# Side-chain swaps in a minibinder against a bacterial PIN domain

The target is a bacterial PIN domain-containing protein.

Target sequence: MAFNPVVAVCDACVLYPFHLRNVIVQAAVDRLFHARWTDAIHDEWMQNLIANTPGLPPDRLMGTKRLMDLALPEARIAGYEQHIPAISLPDPDDRHVAAAAIAAGASTIITWNLRDFPVGALRKHNLVRQTPDAFLADLHEQLPEQTTGSLANARRNLRRSRVSASDFLDILRGQKLTRLAAQIEKHIDDL

Starting binder: MKLTKELVKEIREVINEENKEVLKRGYGKDSKYYVSEEEFDELFDGTRQGVVRLFFDIDPEEFPF

The predicted pose of the binder on its target:
């Protein structure tokens, strides 16, 4: 059966951690899925990172944002705000994420915050949500060689740290990617 | 797959802007945070993978000022 890459909006909490951002962006560059985000999603993870990391230069994060958008030019969605009034979520400030998914024609929201995106509320808009661990582990089950290869690329992106395959597995576990890490451990020689 | 010449120009502009920030912070052009033109040409192969590697080379979480 031919693989059809999912179109998924990446919530800010998925882009906030450096190592998770690396894995997610690399999977999208490797065409395992079609990543989508907005300027509002970028602003959220960047503002939180600046607030939580004393001394982090904001102009350097703007560089990261620009390169993400240049690497994945189709990822940046605009014109989603019109969908916000029709969306009901436990926190009204999360509605822009679901609105972006509607505007992008996405099927999936990737997020850790499952309680903020109840299944019933998303089903009204033909949306599902998954944690990044479940999403990436499912990708590995469908495309084991391609997903392992993408994780190997993500490891090699860490050129300054000289991260070994074993260290990279620990990085995945530290990001709460426990199901994915267990699957990839069996293929550590391919990292 | 190779990126367009226009996109390569935009990517170089991002690196140049980041280099300005590195210099404003008091680092020299010989620091590991500065990406020289020669280094950019050696590191950047004109592909999307090359863009991802560049943005991790400049990511501020690896080297806060």
């Amino acid at each position: 059966m031919a693989f059809n890459p999912v179109v998924a909006v990446c919530d800010a909490c998925v882009l906030y951690p450096f190592h998770l951002r690396n894995v997610i962006v690399q999977a999208a560059v490797d065409r395992l899925f079609h990543a989508r985000w907005t300027d509002a999603i970028h602003d959220e993870w960047m503002q939180n990172l600046i607030a939580n990391t004393p001394g982090l230069p904001p102009d350097r994060l703007m560089g990261t944002k620009r390169l993400m958008d240049l690497a994945l030019p189709e990822a940046r969605i605009a014109g989603y705000e019109q969908h916000i009034p029709a969306i009901s979520l436990p926190d009204p400030d999360d509605r822009h994420v679901a609105a972006a998914a509607i505007a992008a024609g996405a099927s999936t929201i990737i997020t850790w915050n499952l309680r903020d995106f109840p299944v019933g509320a998303l089903r009204k808009h033909n949306l599902v949500r998954q944690t990044p661990d479940a999403f990436l582990a499912d990708l590995h089950e469908q495309l084991p060689e391609q997903t392992t290869g993408s994780l190997a690329n993500a490891r090699r992106n860490l050129r300054r740290s000289r991260v070994s395959a074993s260290d990279f597995l620990d990085i995945l576990r530290g990001q709460k990617l426990t199901r994915l890490a267990a699957q990839i451990e069996k293929h550590i020689d391919d990292l | 797959m190779k990126l367009t010449k226009e996109l390569v120009k935009e990517i170089r502009e991002v690196i140049n802007e980041e280099n300005k920030e590195v210099l404003k912070r008091g680092y020299g052009k010989d620091s590991k945070y500065y990406v020289s033109e020669e280094e950019f040409d050696e590191l950047f192969d004109g592909t999307r993978q090359g863009v991802v590697r560049l943005f991790f080379d400049i990511d501020p979480e690896e080297f806060p000022f």

All structures and changes in binding described here are computed rather than measured.

## Glutamate in place of Lys32

With glutamate in place of the binder's Lys32, predicted affinity does not appreciably move. This loop residue hydrogen-bonds to target Arg160 through its backbone, and glutamate keeps that bond while adding packing and a salt bridge to the same arginine. The charge pair looks attractive, but it may only repay the cost of shedding water. The starting design remains the incumbent.

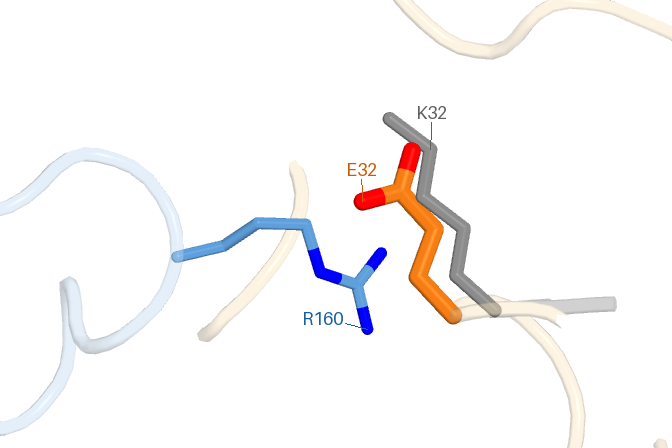
Glutamate in place of Lys32 beside target Arg160, with the old side chain gray, the new one orange and the target's residues blue. In every panel, a dashed line is a polar contact in that particular model; some don't hold up in repeat predictions, and the text doesn't count them.

## Valine in place of Phe55

When valine goes in place of the binder's Phe55, binding is predicted to strengthen greatly. From helix 3, the phenylalanine reaches target Val25, Thr64, Leu67 and Met68, whereas valine touches only Leu67. Lost contacts hardly explain a gain, so my inference is that the ring crowds this patch and a smaller hydrophobic group lets the helix seat more comfortably. This candidate becomes the incumbent.

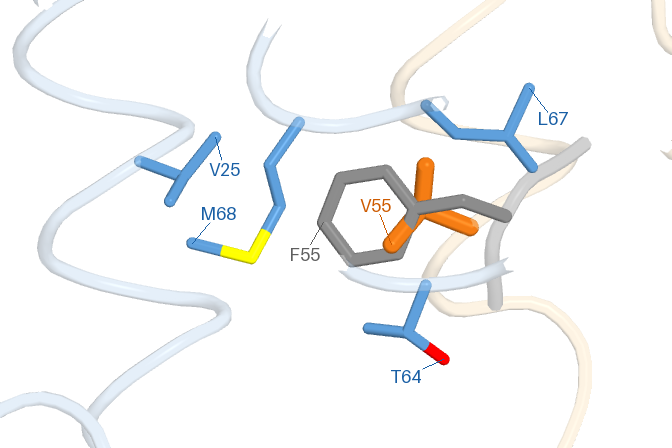
Valine in place of Phe55, with target Val25, Thr64, Leu67 and Met68.

## Asparagine in place of Glu61

The takeaway for asparagine in place of Glu61 is that predicted binding deteriorates. In the binder's C-terminal loop, the glutamate lies against target Leu49 and Thr53 and hydrogen-bonds to the threonine. Asparagine makes no lasting contact with the target. It is neutral and a methylene shorter, and probably cannot span the gap. We keep Glu61.

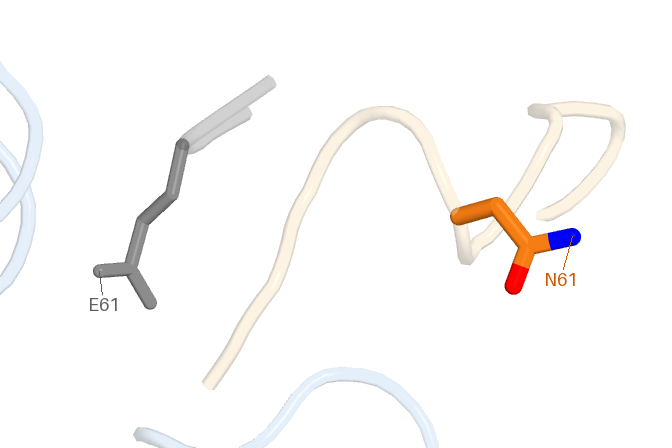
Asparagine in place of Glu61, with the old binder laid onto the new pose and no target residue close enough to draw.

## Leucine in place of Asp57

Leucine in place of the binder's Asp57 registers as a predicted improvement on the incumbent. The aspartate, in the loop just after helix 3, forms salt bridges with target Arg159 and Arg160. Leucine gives these up but still rests against Arg160, and the backbone of binder Tyr34 gains a hydrogen bond to that arginine. Arginine has a hydrocarbon stem as well as a charged tip, so a nonpolar neighbor may suit it better here. Leu57 is carried forward alongside Val55.

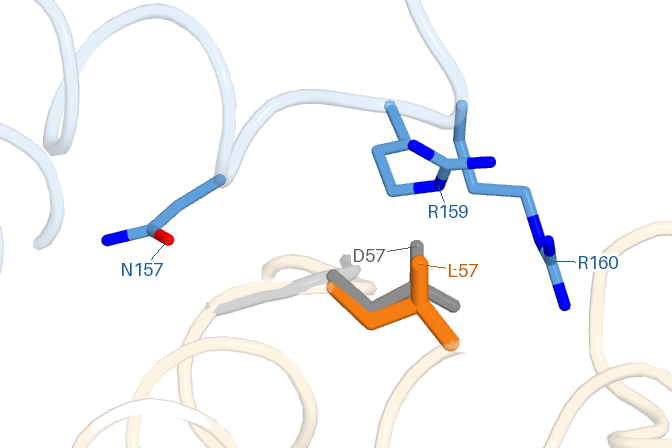
Leucine in place of Asp57, with target Asn157, Arg159 and Arg160.

## Glutamine in place of Tyr34

With glutamine in place of the binder's Tyr34, computed affinity moves sharply downward. The backbone bond from this loop position to target Arg160 disappears, and glutamine finds no stable partner on the target. Helix 3 picks up some packing, while binder Pro60 leaves target Phe18 and binder Glu61 leaves target Leu49. Since glutamine could make the same backbone bond, I suspect the aromatic ring helps hold the loop in shape. Tyr34 stays.

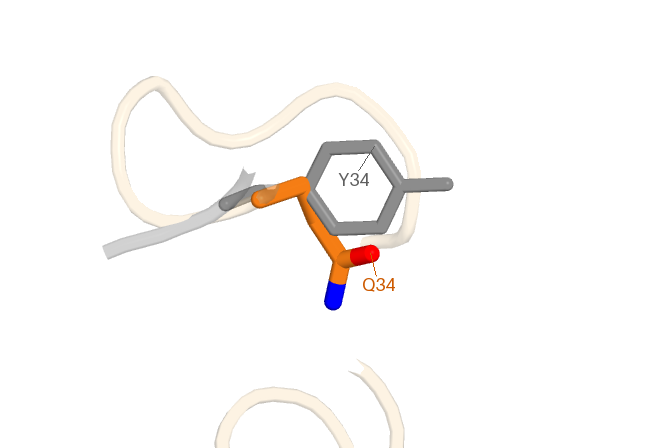
Glutamine in place of Tyr34, with no target residue near enough to be shown.

## Tyrosine in place of Pro60

When tyrosine is put in place of the binder's Pro60, the modelled hold on the target weakens. Proline nestles against target Phe18, Arg60 and Leu61. Tyrosine hydrogen-bonds to that arginine and reaches target Leu56, but abandons Phe18 and Leu61. New packing elsewhere, including binder Phe65 against target Gly55, does not rescue it, and binder Glu21 comes near the like-charged target Asp59. Proline's compact, rigid ring probably fits this loop better, and the incumbent stands.

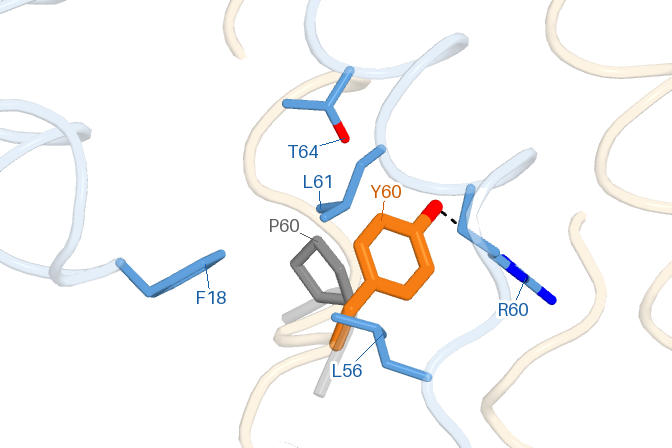
Tyrosine in place of Pro60, with target Phe18, Leu56, Arg60, Leu61 and Thr64.

## Tyrosine in place of Glu18

For tyrosine in place of the binder's Glu18, the upshot is that predicted binding holds steady. This helix 1 position trades a salt bridge with target Arg60 for a hydrogen bond to target Arg160. Around Arg160, a backbone bond passes from binder Tyr34 to Tyr33, and the salt bridge from binder Glu39 is lost. Gains and losses plausibly cancel, and the swap is not kept.

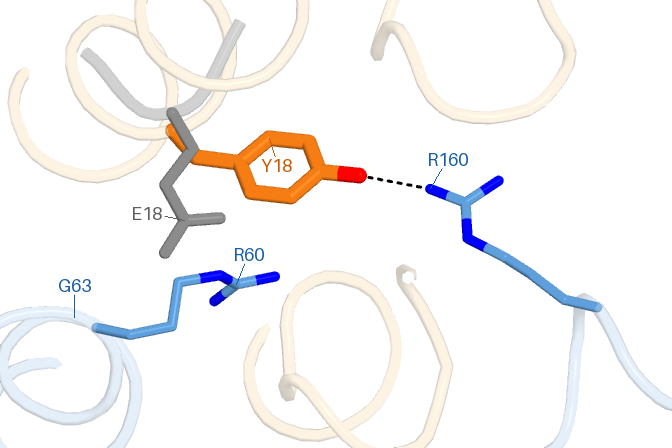
Tyrosine in place of Glu18, with target Arg60, Gly63 and Arg160.

## Serine in place of Asp59

Serine in place of the binder's Asp59 comes out about level with the incumbent in predicted binding. Both small polar residues sit against target Phe18, which suggests that the negative charge is dispensable at this loop position. Nearby packing shifts both ways: binder Val55 gains target Met68, for example, while binder Pro60 loses Phe18. Asp59 remains.

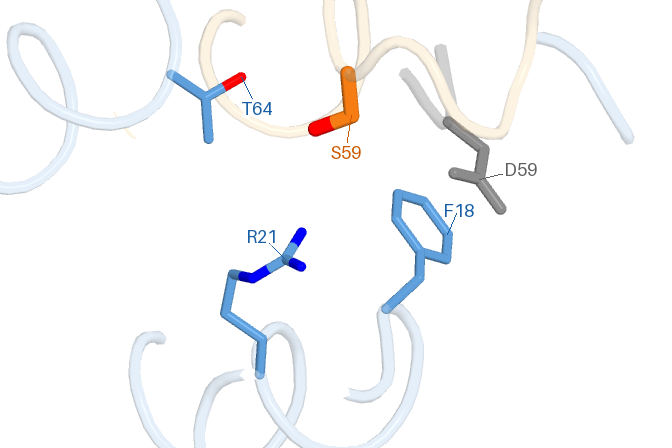
Serine in place of Asp59, with target Phe18, Arg21 and Thr64.

## Leucine in place of Lys32

With leucine in place of the binder's Lys32, expected affinity moves downward. Leucine retains the backbone bond to target Arg160 and adds packing there, but binder Tyr34 loses its own bond to that arginine. The Ser59 candidate loses the same bond without penalty, so the contacts are not a full explanation. Given that lysine and glutamate fare alike, this position may prefer a well-solvated side chain of either charge. The swap is dropped.

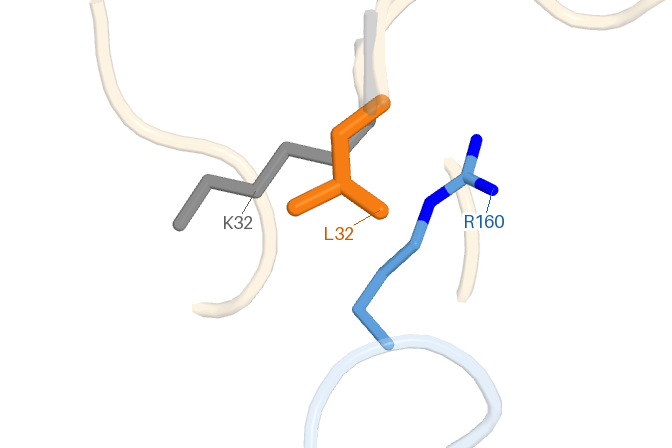
Leucine in place of Lys32, next to target Arg160.

## Tryptophan in place of Phe63

When tryptophan stands in place of the binder's Phe63, binding is expected to weaken. Either ring leans on target Arg60 from the C-terminal loop. With tryptophan, however, binder Pro60 loses touch with that arginine, while binder Phe65 meets target Pro57. The larger indole may push its neighbors out of a snug arrangement. We keep Phe63.

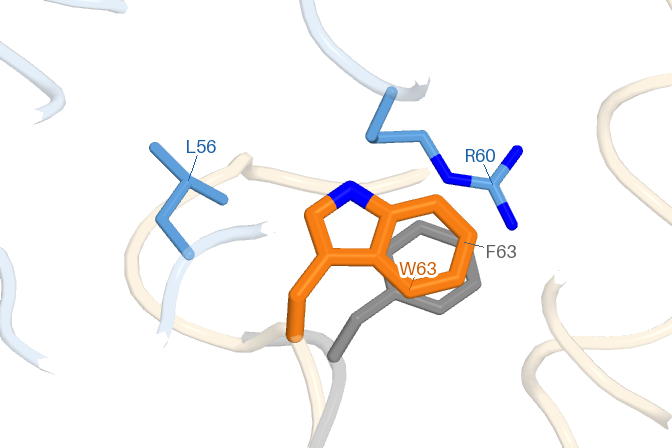
Tryptophan in place of Phe63, with target Leu56 and Arg60.

## Phenylalanine in place of Leu57

The takeaway for phenylalanine in place of the binder's Leu57 is that modelled binding holds steady. Where leucine touches only target Arg160, phenylalanine also covers Arg159 and makes a main-chain hydrogen bond with the Arg160 backbone. Against that, binder Tyr34 loses its bond to Arg160. Both hydrophobic residues seem to serve, with no clear reward for extra bulk, so Leu57 stays.

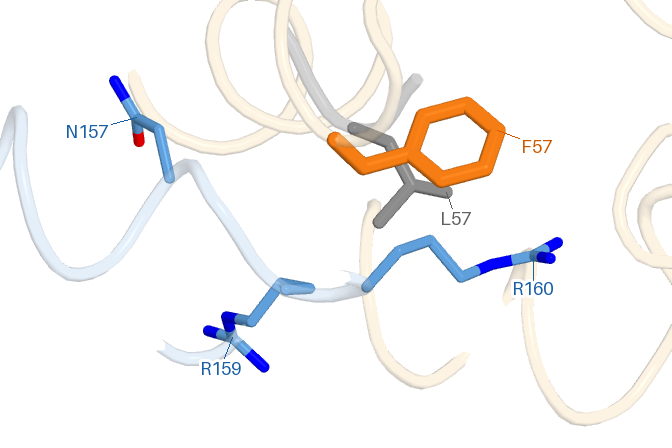
Phenylalanine in place of Leu57, with target Asn157, Arg159 and Arg160.

## Valine in place of Glu10

Valine in place of the binder's Glu10 amounts to no real change from the incumbent in predicted affinity. This helix 1 position loses its salt bridge to target Arg66 but stays against target Leu70. Further along the helix, binder Glu18 gains contacts with target Arg60 and Gly63. Either these compensate or the salt bridge is worth little. The incumbent keeps Glu10.

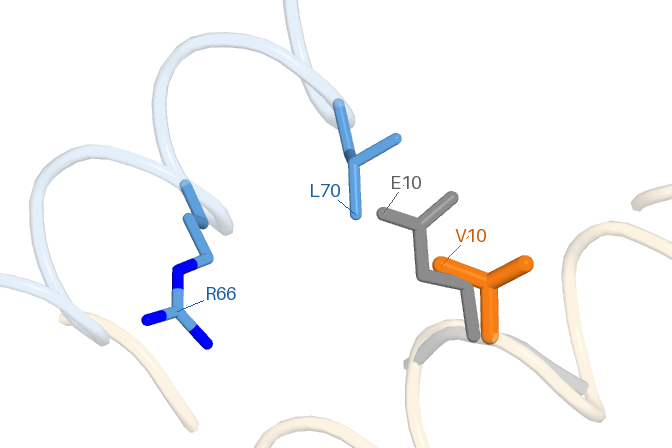
Valine in place of Glu10, with target Arg66 and Leu70.

## Glutamate in place of Leu7

With glutamate in place of the binder's Leu7, predicted affinity moves upward. Both side chains touch target Leu70 from helix 1, and the visible differences lie in helix 3. Binder Arg48 shifts its hydrogen bond from the backbone of target Ala71 to that of Leu70 and gives up a salt bridge with target Glu74. Binder Val51 and Val52 gain packing against target Leu70 and Val25, respectively. The benefit may therefore be indirect, through a reseating of that helix. Glu7 joins Val55 and Leu57 in the incumbent.

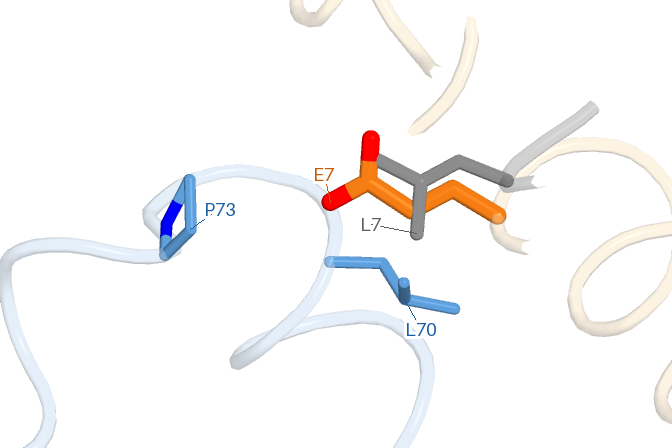
Glutamate in place of Leu7, with target Leu70 and Pro73.

## Glutamate in place of Lys32, alongside Glu7, Val55 and Leu57

When glutamate is put in place of Lys32 in this incumbent, binding is predicted to persist much as it is. The backbone bond to target Arg160 survives, this time without an added salt bridge from position 32. Binder Glu42 pairs with target Arg159 while binder Glu39 parts from Arg160, which looks like an even exchange. Lys32 is retained.

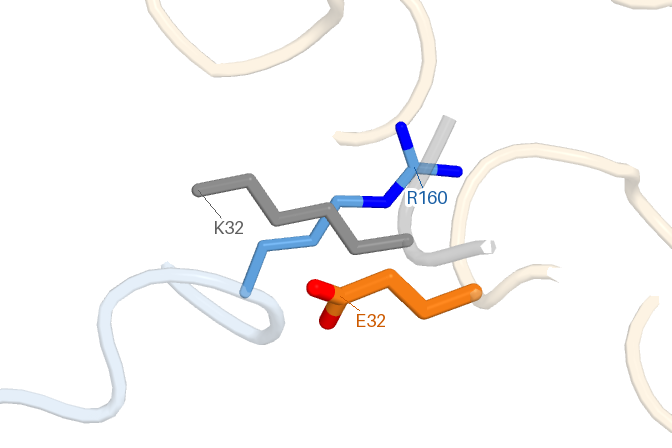
Glutamate in place of Lys32, shown with target Arg160.

## Leucine in place of Val14

For leucine in place of the binder's Val14, the upshot is that computed binding deteriorates. Valine sits in helix 1 against target Gly63, Arg66 and Leu67. Leucine keeps the arginine and leucine but loses the glycine, and binder Glu61 loses its hydrogen bond to target Thr53. A glycine lets helices approach closely, so the longer side chain may prop them apart. Val14 stays.

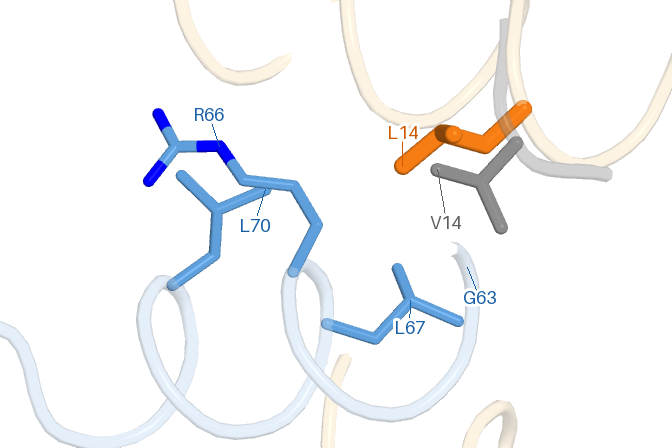
Leucine in place of Val14, with target Gly63, Arg66, Leu67 and Leu70.

## Leucine in place of Asp59

Leucine in place of the binder's Asp59 registers as a predicted regression from the incumbent. The side chain leaves target Phe18 for target Leu61 and Thr64. Binder Pro60 also comes off Phe18, and binder Ile11 off target Leu70. Since aspartate and serine both stay on Phe18 and fare alike, I infer that a larger hydrophobic residue draws the loop into a less favorable position. The swap is not kept.

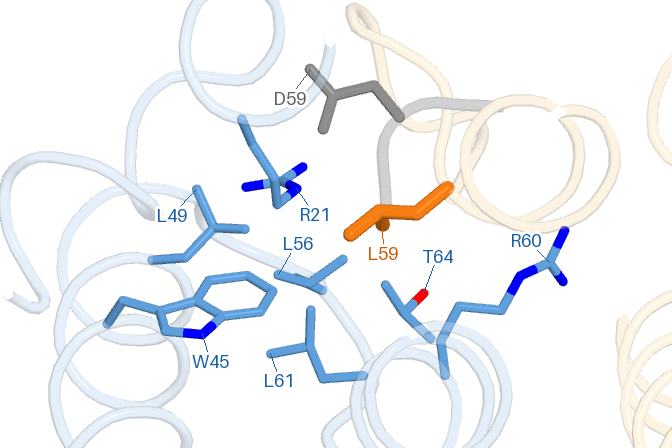
Leucine in place of Asp59, with the old binder laid onto the new pose, among target residues including Arg21, Arg60, Leu61 and Thr64.

## The resulting design

The best candidate overall carries glutamate in place of Leu7, valine in place of Phe55 and leucine in place of Asp57. Its predicted binding is far better than that of the start, and its interface is modelled with confidence.

Final binder: MKLTKEEVKEIREVINEENKEVLKRGYGKDSKYYVSEEEFDELFDGTRQGVVRLVFLIDPEEFPF

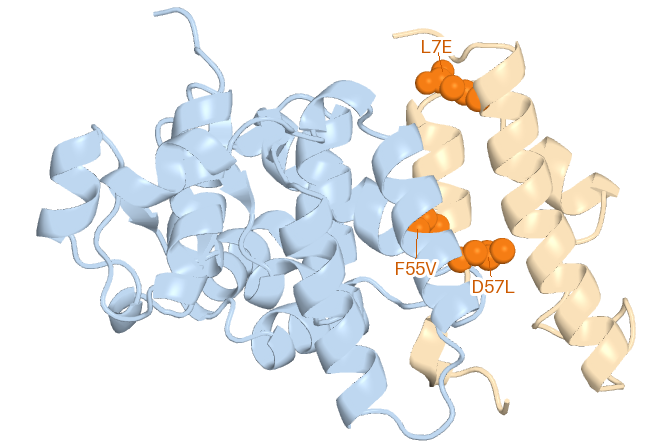
The whole final complex, with the target pale blue, the binder pale orange and the side chains that differ from the start as orange spheres.

## What this target wants from a binder

The predictions favor compact hydrophobic side chains against the target helix that runs through Gly63, Leu67, Leu70 and Ala71. Binder Ile11, Val14, Val51 and Val55 supply them, with valine much preferred to phenylalanine at 55 and preferred to leucine at 14. At binder position 7, glutamate does better than leucine. Binder Val52 and Phe56 cover the neighboring surface around target Val25, and binder Arg48 and Gln49 add hydrogen bonds, although no swap tests these positions.

Near target Arg159 and Arg160, the models favor a hydrophobic residue at binder position 57, tyrosine at 34, and lysine or glutamate over leucine at 32. In the binder's C-terminal loop, they favor a small polar residue at 59 and proline at 60 against target Phe18, glutamate at 61 to reach target Thr53, and phenylalanine over tryptophan at 63 against target Arg60.

The predictions argue against extra bulk at binder positions 14, 55, 59, 60 and 63, and against trading Tyr34 for glutamine or Glu61 for asparagine. They also give little reason to chase salt bridges with the target's arginines, since fit appears to count for more here than added charge pairs.